# Shaping a minibinder against a PaaI family thioesterase

A lone tryptophan, the only one in the target's sequence, marks this site on a PaaI family thioesterase from Intestinimonas. Around it lie a tyrosine, leucines, prolines and a few polar side chains. The binder is a helical miniprotein of 68 residues. All structures and binding outcomes here come from computation, and none has been measured.

Target sequence: MDSCSKPIPIPEGLLLCHDPFALYNHIKITALFDDGSATGELTIRPDSLNPYGIVHGGCLTTLADTVGGWGVYAATKRPCVTASYTLNFLRPAKGNCDQKIFCRAVPEKIGNKLCVYRLIITNESGTELSTGLFTFFLVETPISNPVSIPSEHA

Starting binder: QFSQKEIDAIMSFITDALKHDGYTVDKKELEEVIKSAGGDYEKLYKALRDMFKKKGQESPSLQFILNF

Computed backbone of the complex, before any changes:
Amino acid sequence: MDSCSKPIPIPEGLLLCHDPFALYNHIKITALFDDGSATGELTIRPDSLNPYGIVHGGCLTTLADTVGGWGVYAATKRPCVTASYTLNFLRPAKGNCDQKIFCRAVPEKIGNKLCVYRLIITNESGTELSTGLFTFFLVETPISNPVSIPSEHA
Amino acid sequence: QFSQKEIDAIMSFITDALKHDGYTVDKKELEEVIKSAGGDYEKLYKALRDMFKKKGQESPSLQFILNF
């Protein structure tokens, strides 16, 4: 049985402002859905590449981790940390700069404390380059002291 | 400047996070802050963060979005 997921309107440029590592890797979140699925992309740049001219596995892992984490937010409205993952690099991601690598995160389990997501990374032709599973731990909302805005020193 | 579509998405995303946690916000005030950023998402992020930190906002969803 298939259910229709609905896209959540997103302010694309706002989602990663607190995630400079994702921005450093040229990642964007492109869609969030109310069923907890998410999509994103990485634009290939010279600093994305390993010494052989292939997109670095670390960049692909960051893409999957970032998209998966926002999937968890879409499903739960809660922050998470990555507990564990496996990602299999099945085909090389050719290092053609300015081309894009796409990621889709699909929830396998949305639990009270843990979420399990399937991650699929494809090239522009739709060829599967990498697949894996990520386990995210839902973070208890910490009681944080409000950061005082520096007062003027008169 | 943000387009009207972008303004609506920002408004919806912020208000939905607040609503999830049982909070509201003055939408006129929020819209003014969004427009003050002039289409620059980094300025927007900082302005929203400052606004809600000053208000002592404790919505966990919003705290995640704006990292405060």

The target's Trp70 and Tyr73 sit in a helix, followed by a loop carrying Lys77 and Pro79. Its stretch from Pro9 to His18 forms another part of the site. Each variant is made from, and compared with, the working design, meaning the best so far.

## E42P/Q57M/S61A

What happens when three polar binder residues turn nonpolar? E42P/Q57M/S61A is a better predicted binder and becomes the working design. In helix 4, Ser61's hydrogen bond to the backbone of target Lys77 gives way to Ala61 resting against target Tyr73 and Lys77, whose ring and hydrocarbon stem plausibly suit a methyl group. Pro42 grazes target Ile149, and Met57 has no lasting partner. The binder also shifts, so no single replacement earns the credit.

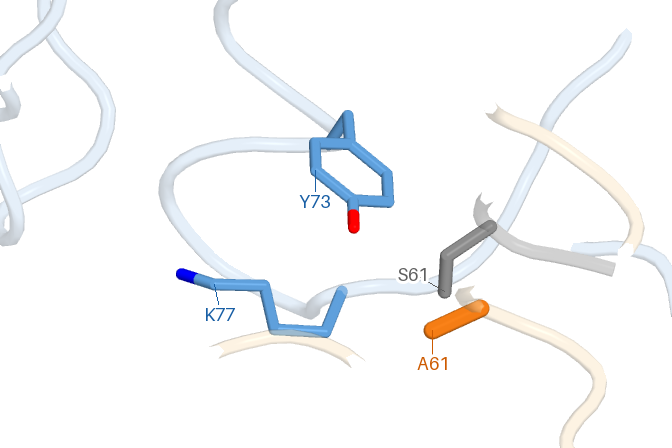
S61A beside target Tyr73 and Lys77, with the old side chain gray, the new one orange and target residues blue. These views use one predicted model apiece and draw its polar contacts as dashes; a bond that most other predictions lack is treated as absent in the text.

## A9M/N67G

How does a longer side chain in helix 1 combine with glycine near the tail? A9M/N67G gives a better predicted binder, and both replacements carry forward. Met9 keeps alanine's contacts with target Pro9 and Pro11 and adds Ile10. Gly67 gives up asparagine's hydrogen bonds to target His18 and only brushes the surface. Broader nonpolar packing may outweigh that loss, or a more flexible tail may help.

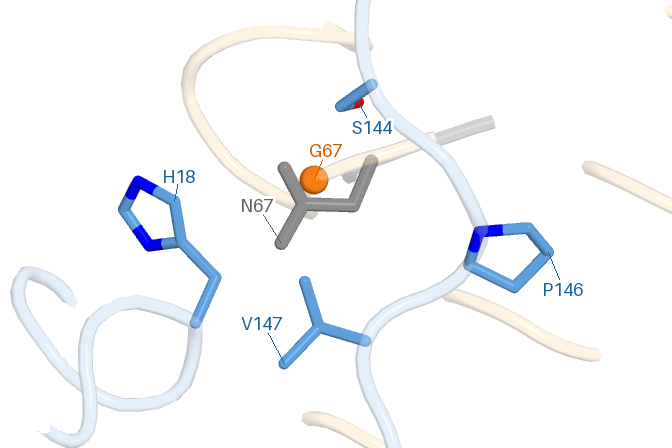
N67G near target His18, Ser144 and Pro146.

## E58D/F64V

What comes of shortening two side chains? E58D/F64V is a far poorer predicted binder. In helix 4, Phe64 lies against target Trp70, Tyr73 and Pro79, while the loop's Glu58 makes no regular contact. The variant cannot be placed reliably, so neither replacement can be singled out.

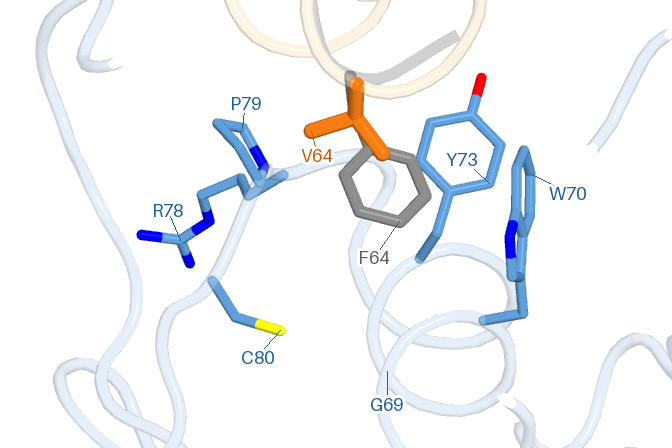
F64V overlaid on the earlier pose, near target Trp70, Tyr73 and Pro79.

## A17E/F64Q/F68H

How does the site respond to more polar partners? A17E/F64Q/F68H yields a much poorer predicted binder, with no dependable bound structure. Beforehand, Ala17 and Phe68 only skim target Tyr73 and Pro142, respectively. Glutamine at 64 would bring an amide among nonpolar rings, a plausible cost that this combination cannot isolate.

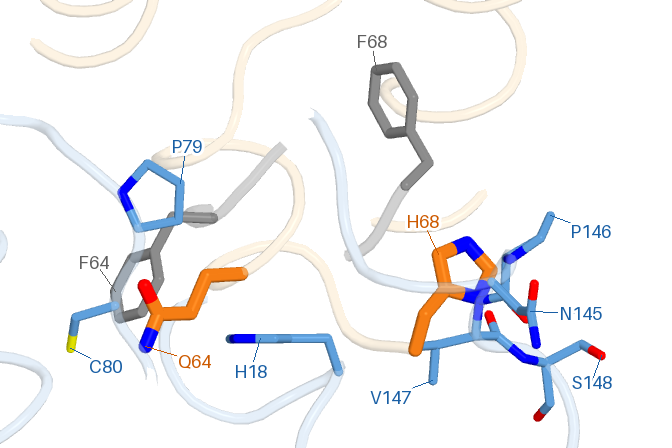
F64Q/F68H overlaid on the earlier pose, near target His18, Pro79 and Pro146.

## F13A/F64W/L66E

What if one ring goes, another grows and a charge arrives? With F13A/F64W/L66E, the design is a far poorer predicted binder, and its placement is uncertain. Phe13 in helix 1 covers target Ile10, Pro11 and Leu15, a patch alanine probably cannot span. Trp64 may also crowd its neighbors, while Glu66 replaces a leucine that just reaches target His18.

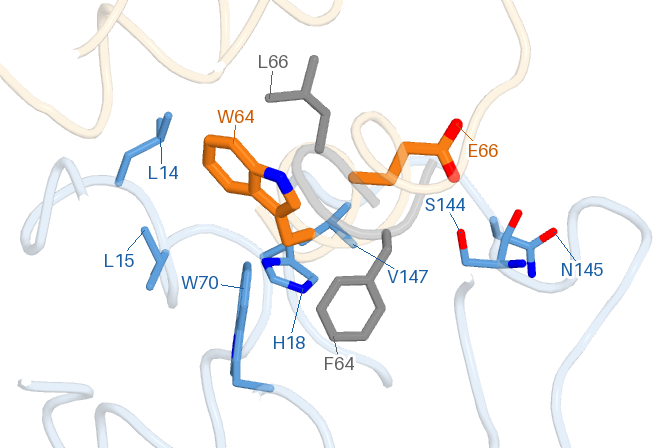
F64W/L66E overlaid on the earlier pose, near target Leu14, His18 and Trp70.

## L44M/K53F/L66R

Where does L44M/K53F/L66R, spanning helices 3 and 4, lead? It leads to a much poorer predicted binder that lacks a trustworthy pose. In the working design, Leu44 and Leu66 only graze target Leu14 and His18, respectively, and Lys53 has no steady partner. These contacts do not explain so large a drop.

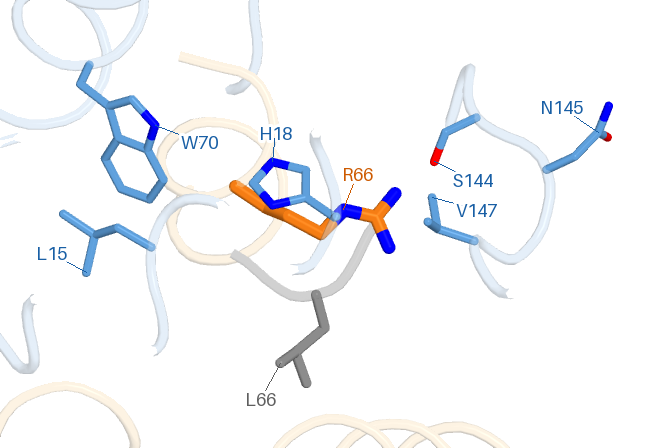
L66R overlaid on the earlier pose, near target Leu15, His18 and Trp70.

## M9K/R49I

What follows from adding a positive charge to helix 1 and removing one from helix 3? M9K/R49I is a poorer predicted binder. Lys9 retains target Pro9 and Ile10 and hydrogen-bonds to the latter's backbone, but loses Pro11. Ile49 loses arginine's contact with target Pro146. Binder Glu6 now meets target Pro11 and bonds to the backbone of Glu12, bringing two negative charges close. Lost packing and repulsion may outweigh the new bonds.

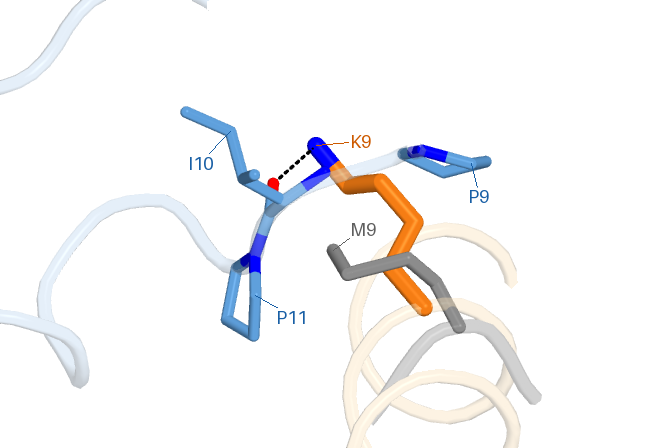
M9K beside target Pro9, Ile10 and Pro11.

## M9F/Y41M/F64Y

How does redistributing aromatic rings play out? A far poorer predicted binder results from M9F/Y41M/F64Y, with no convincing placement. Three contact points change together: Met9, Phe64 and helix 3's Tyr41, which lies across target Pro11, Gly13 and Leu14. A flat ring may cover that glycine better than methionine does, though any of the replacements could be responsible.

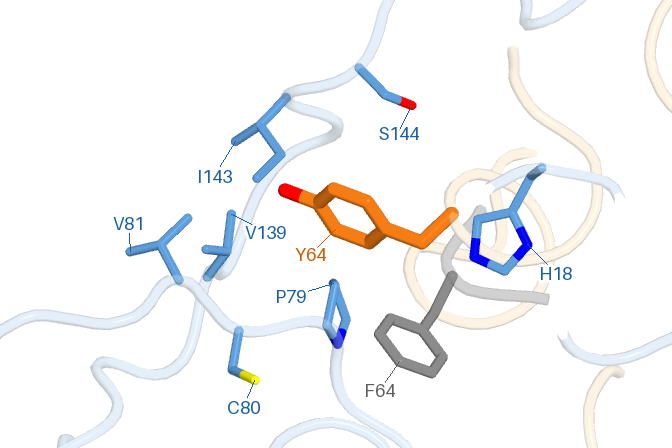
F64Y overlaid on the earlier pose, near target His18, Pro79 and Cys80.

## I10T/A17L/R49A

What does I10T/A17L/R49A do? It makes a much poorer predicted binder, which adopts a different pose. Ile10 in helix 1 rests on target Pro11, whereas Thr10 meets target Leu15 and hydrogen-bonds to its backbone. Position 17's light touch moves from target Tyr73 to Arg78, and Ala49 loses target Pro146. The new hydrogen bond apparently cannot offset the rearrangement.

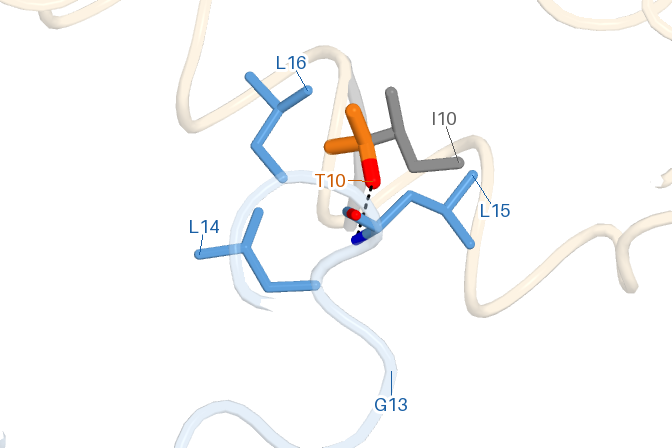
I10T near target Leu14 and Leu15, with the old binder laid onto the new pose.

## Y45F/F64H

And if two rings are exchanged for other rings? Y45F/F64H is a far poorer predicted binder, with no reliable complex to inspect. Tyr45 in helix 3 contacts target Leu14, Cys17 and His18. Losing its hydroxyl may matter, as may placing a polar histidine in Phe64's hydrophobic surroundings.

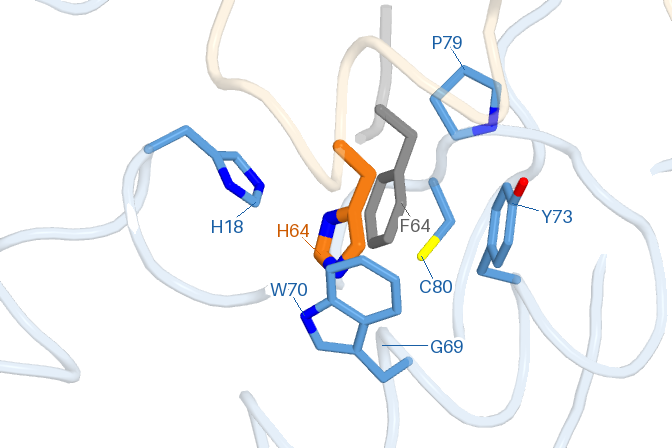
F64H overlaid on the earlier pose, near target Trp70, Tyr73 and Pro79.

## F13L/L44E/I65W

How does the design fare with F13L/L44E/I65W? It becomes a much poorer predicted binder whose position is unresolved. Leu13 offers less surface than phenylalanine, Glu44 would put a charge beside target Leu14, and Trp65 adds bulk where isoleucine meets target Tyr73. Each could disturb nonpolar packing.

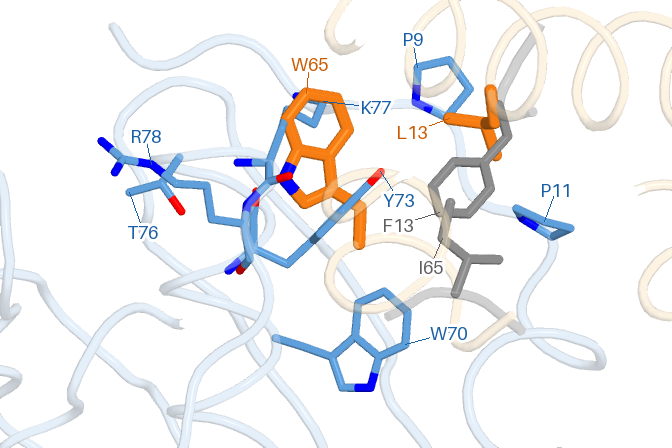
F13L/I65W overlaid on the earlier pose, near target Pro11, Trp70 and Tyr73.

## F13W/A17L/F68W

What is the effect of enlarging three hydrophobic side chains? F13W/A17L/F68W produces a far poorer predicted binder without a credible pose. Tryptophan may fit poorly where Phe13 meets target Ile10, Pro11 and Leu15. The faint contacts of Ala17 and Phe68 also need not mean there is room to grow.

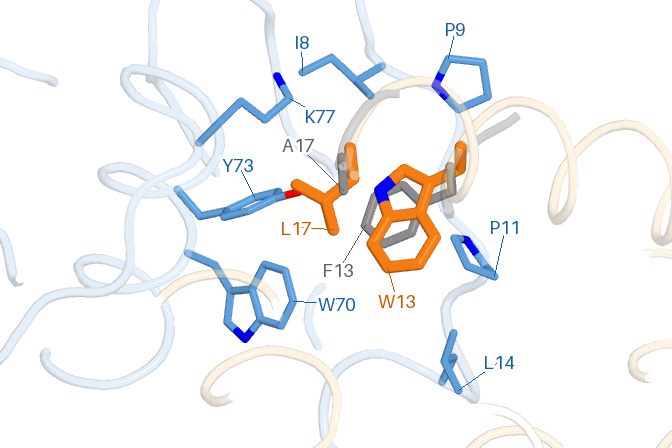
F13W/A17L overlaid on the earlier pose, near target Pro11, Leu14 and Tyr73.

## Y45F/L66H

What about Y45F with a different companion, L66H? This too is a much poorer predicted binder, and its contacts cannot be assigned. Suspicion falls on Tyr45's lost hydroxyl, but earlier replacements of Leu66 also accompany steep declines, so the cause stays open.

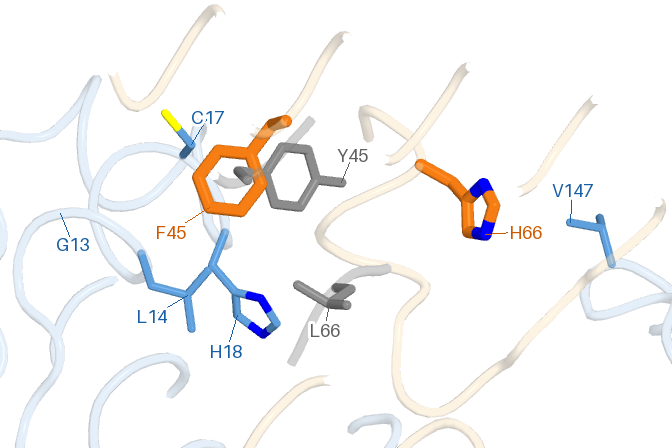
Y45F/L66H near target Leu14, Cys17 and His18.

## Y45H/K53I/F64V

How does F64V behave alongside Y45H and K53I? The result is a better predicted binder and the new working design. His45 keeps target Leu14 and Cys17 but releases His18, while Ile53, like lysine, has no steady partner. Val64 preserves phenylalanine's packing against target Trp70, Tyr73 and Pro79 and its backbone hydrogen bond to His18. Binder Ile65 now bonds to that histidine through its own backbone too.

Valine can therefore serve at 64. The contrast with E58D/F64V suggests that the accompanying replacements matter greatly, although their contributions cannot be separated.

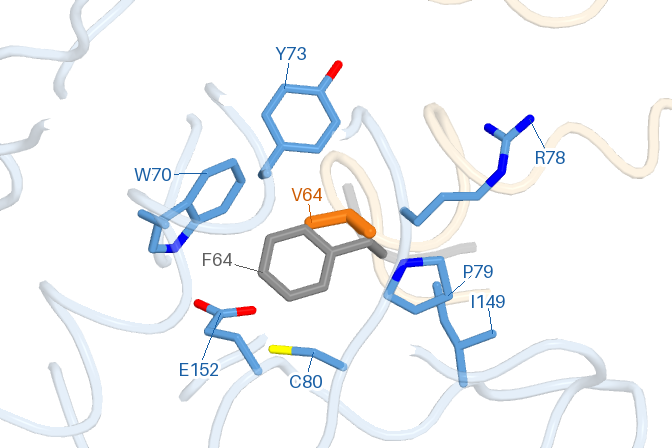
F64V beside target Trp70, Tyr73 and Pro79.

## Q63T/L66M

What do two chemically modest replacements in helix 4 bring? Q63T/L66M is a far poorer predicted binder, with no dependable placement. Gln63 lies against target Pro142, which the shorter threonine may not reach. Leu66 only brushes target Leu14 and His18, so any role it has may lie in the binder's own fold.

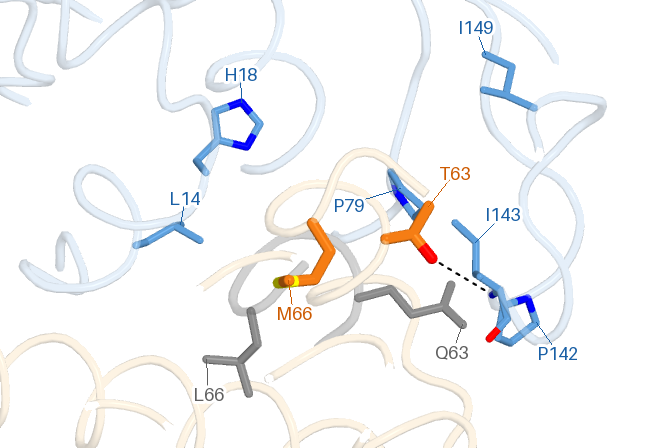
Q63T/L66M near target Leu14, His18 and Pro142.

## Y41Q/V64F

What happens when phenylalanine returns to 64 and glutamine enters at 41? Y41Q/V64F gives a much poorer predicted binder of uncertain pose. Phenylalanine reaches the same target residues as valine in earlier working designs, which points toward the loss of Tyr41's ring over target Pro11, Gly13 and Leu14. Still, Phe64 might suit this background less well.

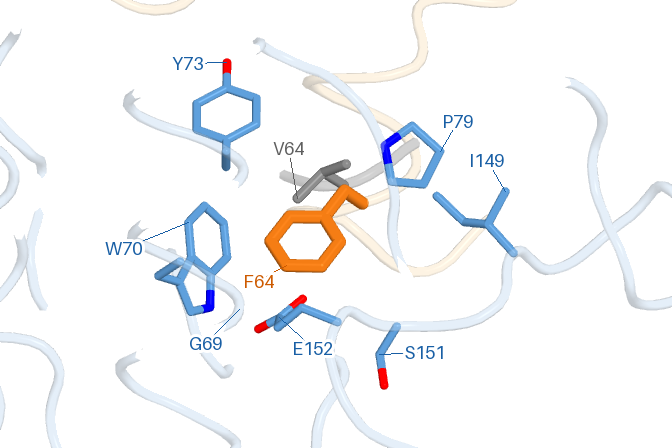
V64F overlaid on the earlier pose, near target Trp70, Tyr73 and Pro79.

## What this target wants

The best design carries A9M/E42P/Y45H/K53I/Q57M/S61A/F64V/N67G. It is a far better predicted binder than the starting design, and its interface is confidently modelled.

Final binder: QFSQKEIDMIMSFITDALKHDGYTVDKKELEEVIKSAGGDYPKLHKALRDMFIKKGMESPALQVILGF

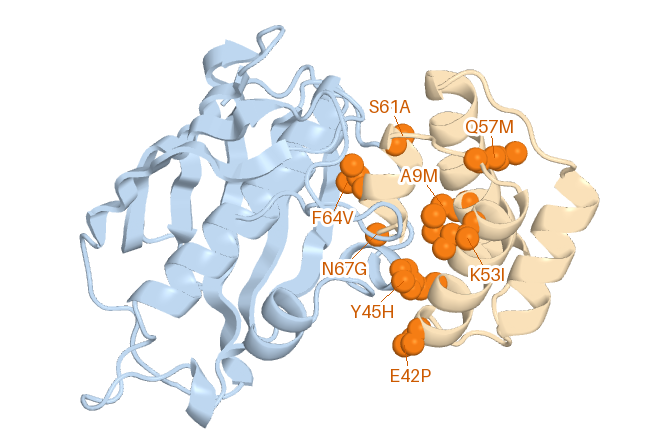
The final complex, with the target pale blue, the binder pale orange and side chains that differ from the start as orange spheres.

The predictions favor closely fitted, largely nonpolar coverage of two patches. On the first, binder Met9, Ile10 and Phe13 cover target Pro9 to Pro11 and Leu15, while binder Tyr41, Leu44 and His45 gather around target Leu14. This calls for a flexible hydrophobic chain at 9, branched ones at 10 and 44, aromatic rings at 13 and 41, and perhaps a ring with a polar group at 45.

On the second, they favor compact Ala61, Val64 and Ile65 against target Trp70, Tyr73, Lys77 and Pro79, with the binder's backbone at 64 and 65 hydrogen-bonded to target His18. Binder His20 and Gln63 add contacts with target Lys77 and Pro142, respectively.

The predictions disfavor charges at the hydrophobic contacts, resizing Phe13, and replacing Tyr41 or Leu66. Because every variant combines replacements, these preferences are inferences from patterns rather than isolated effects.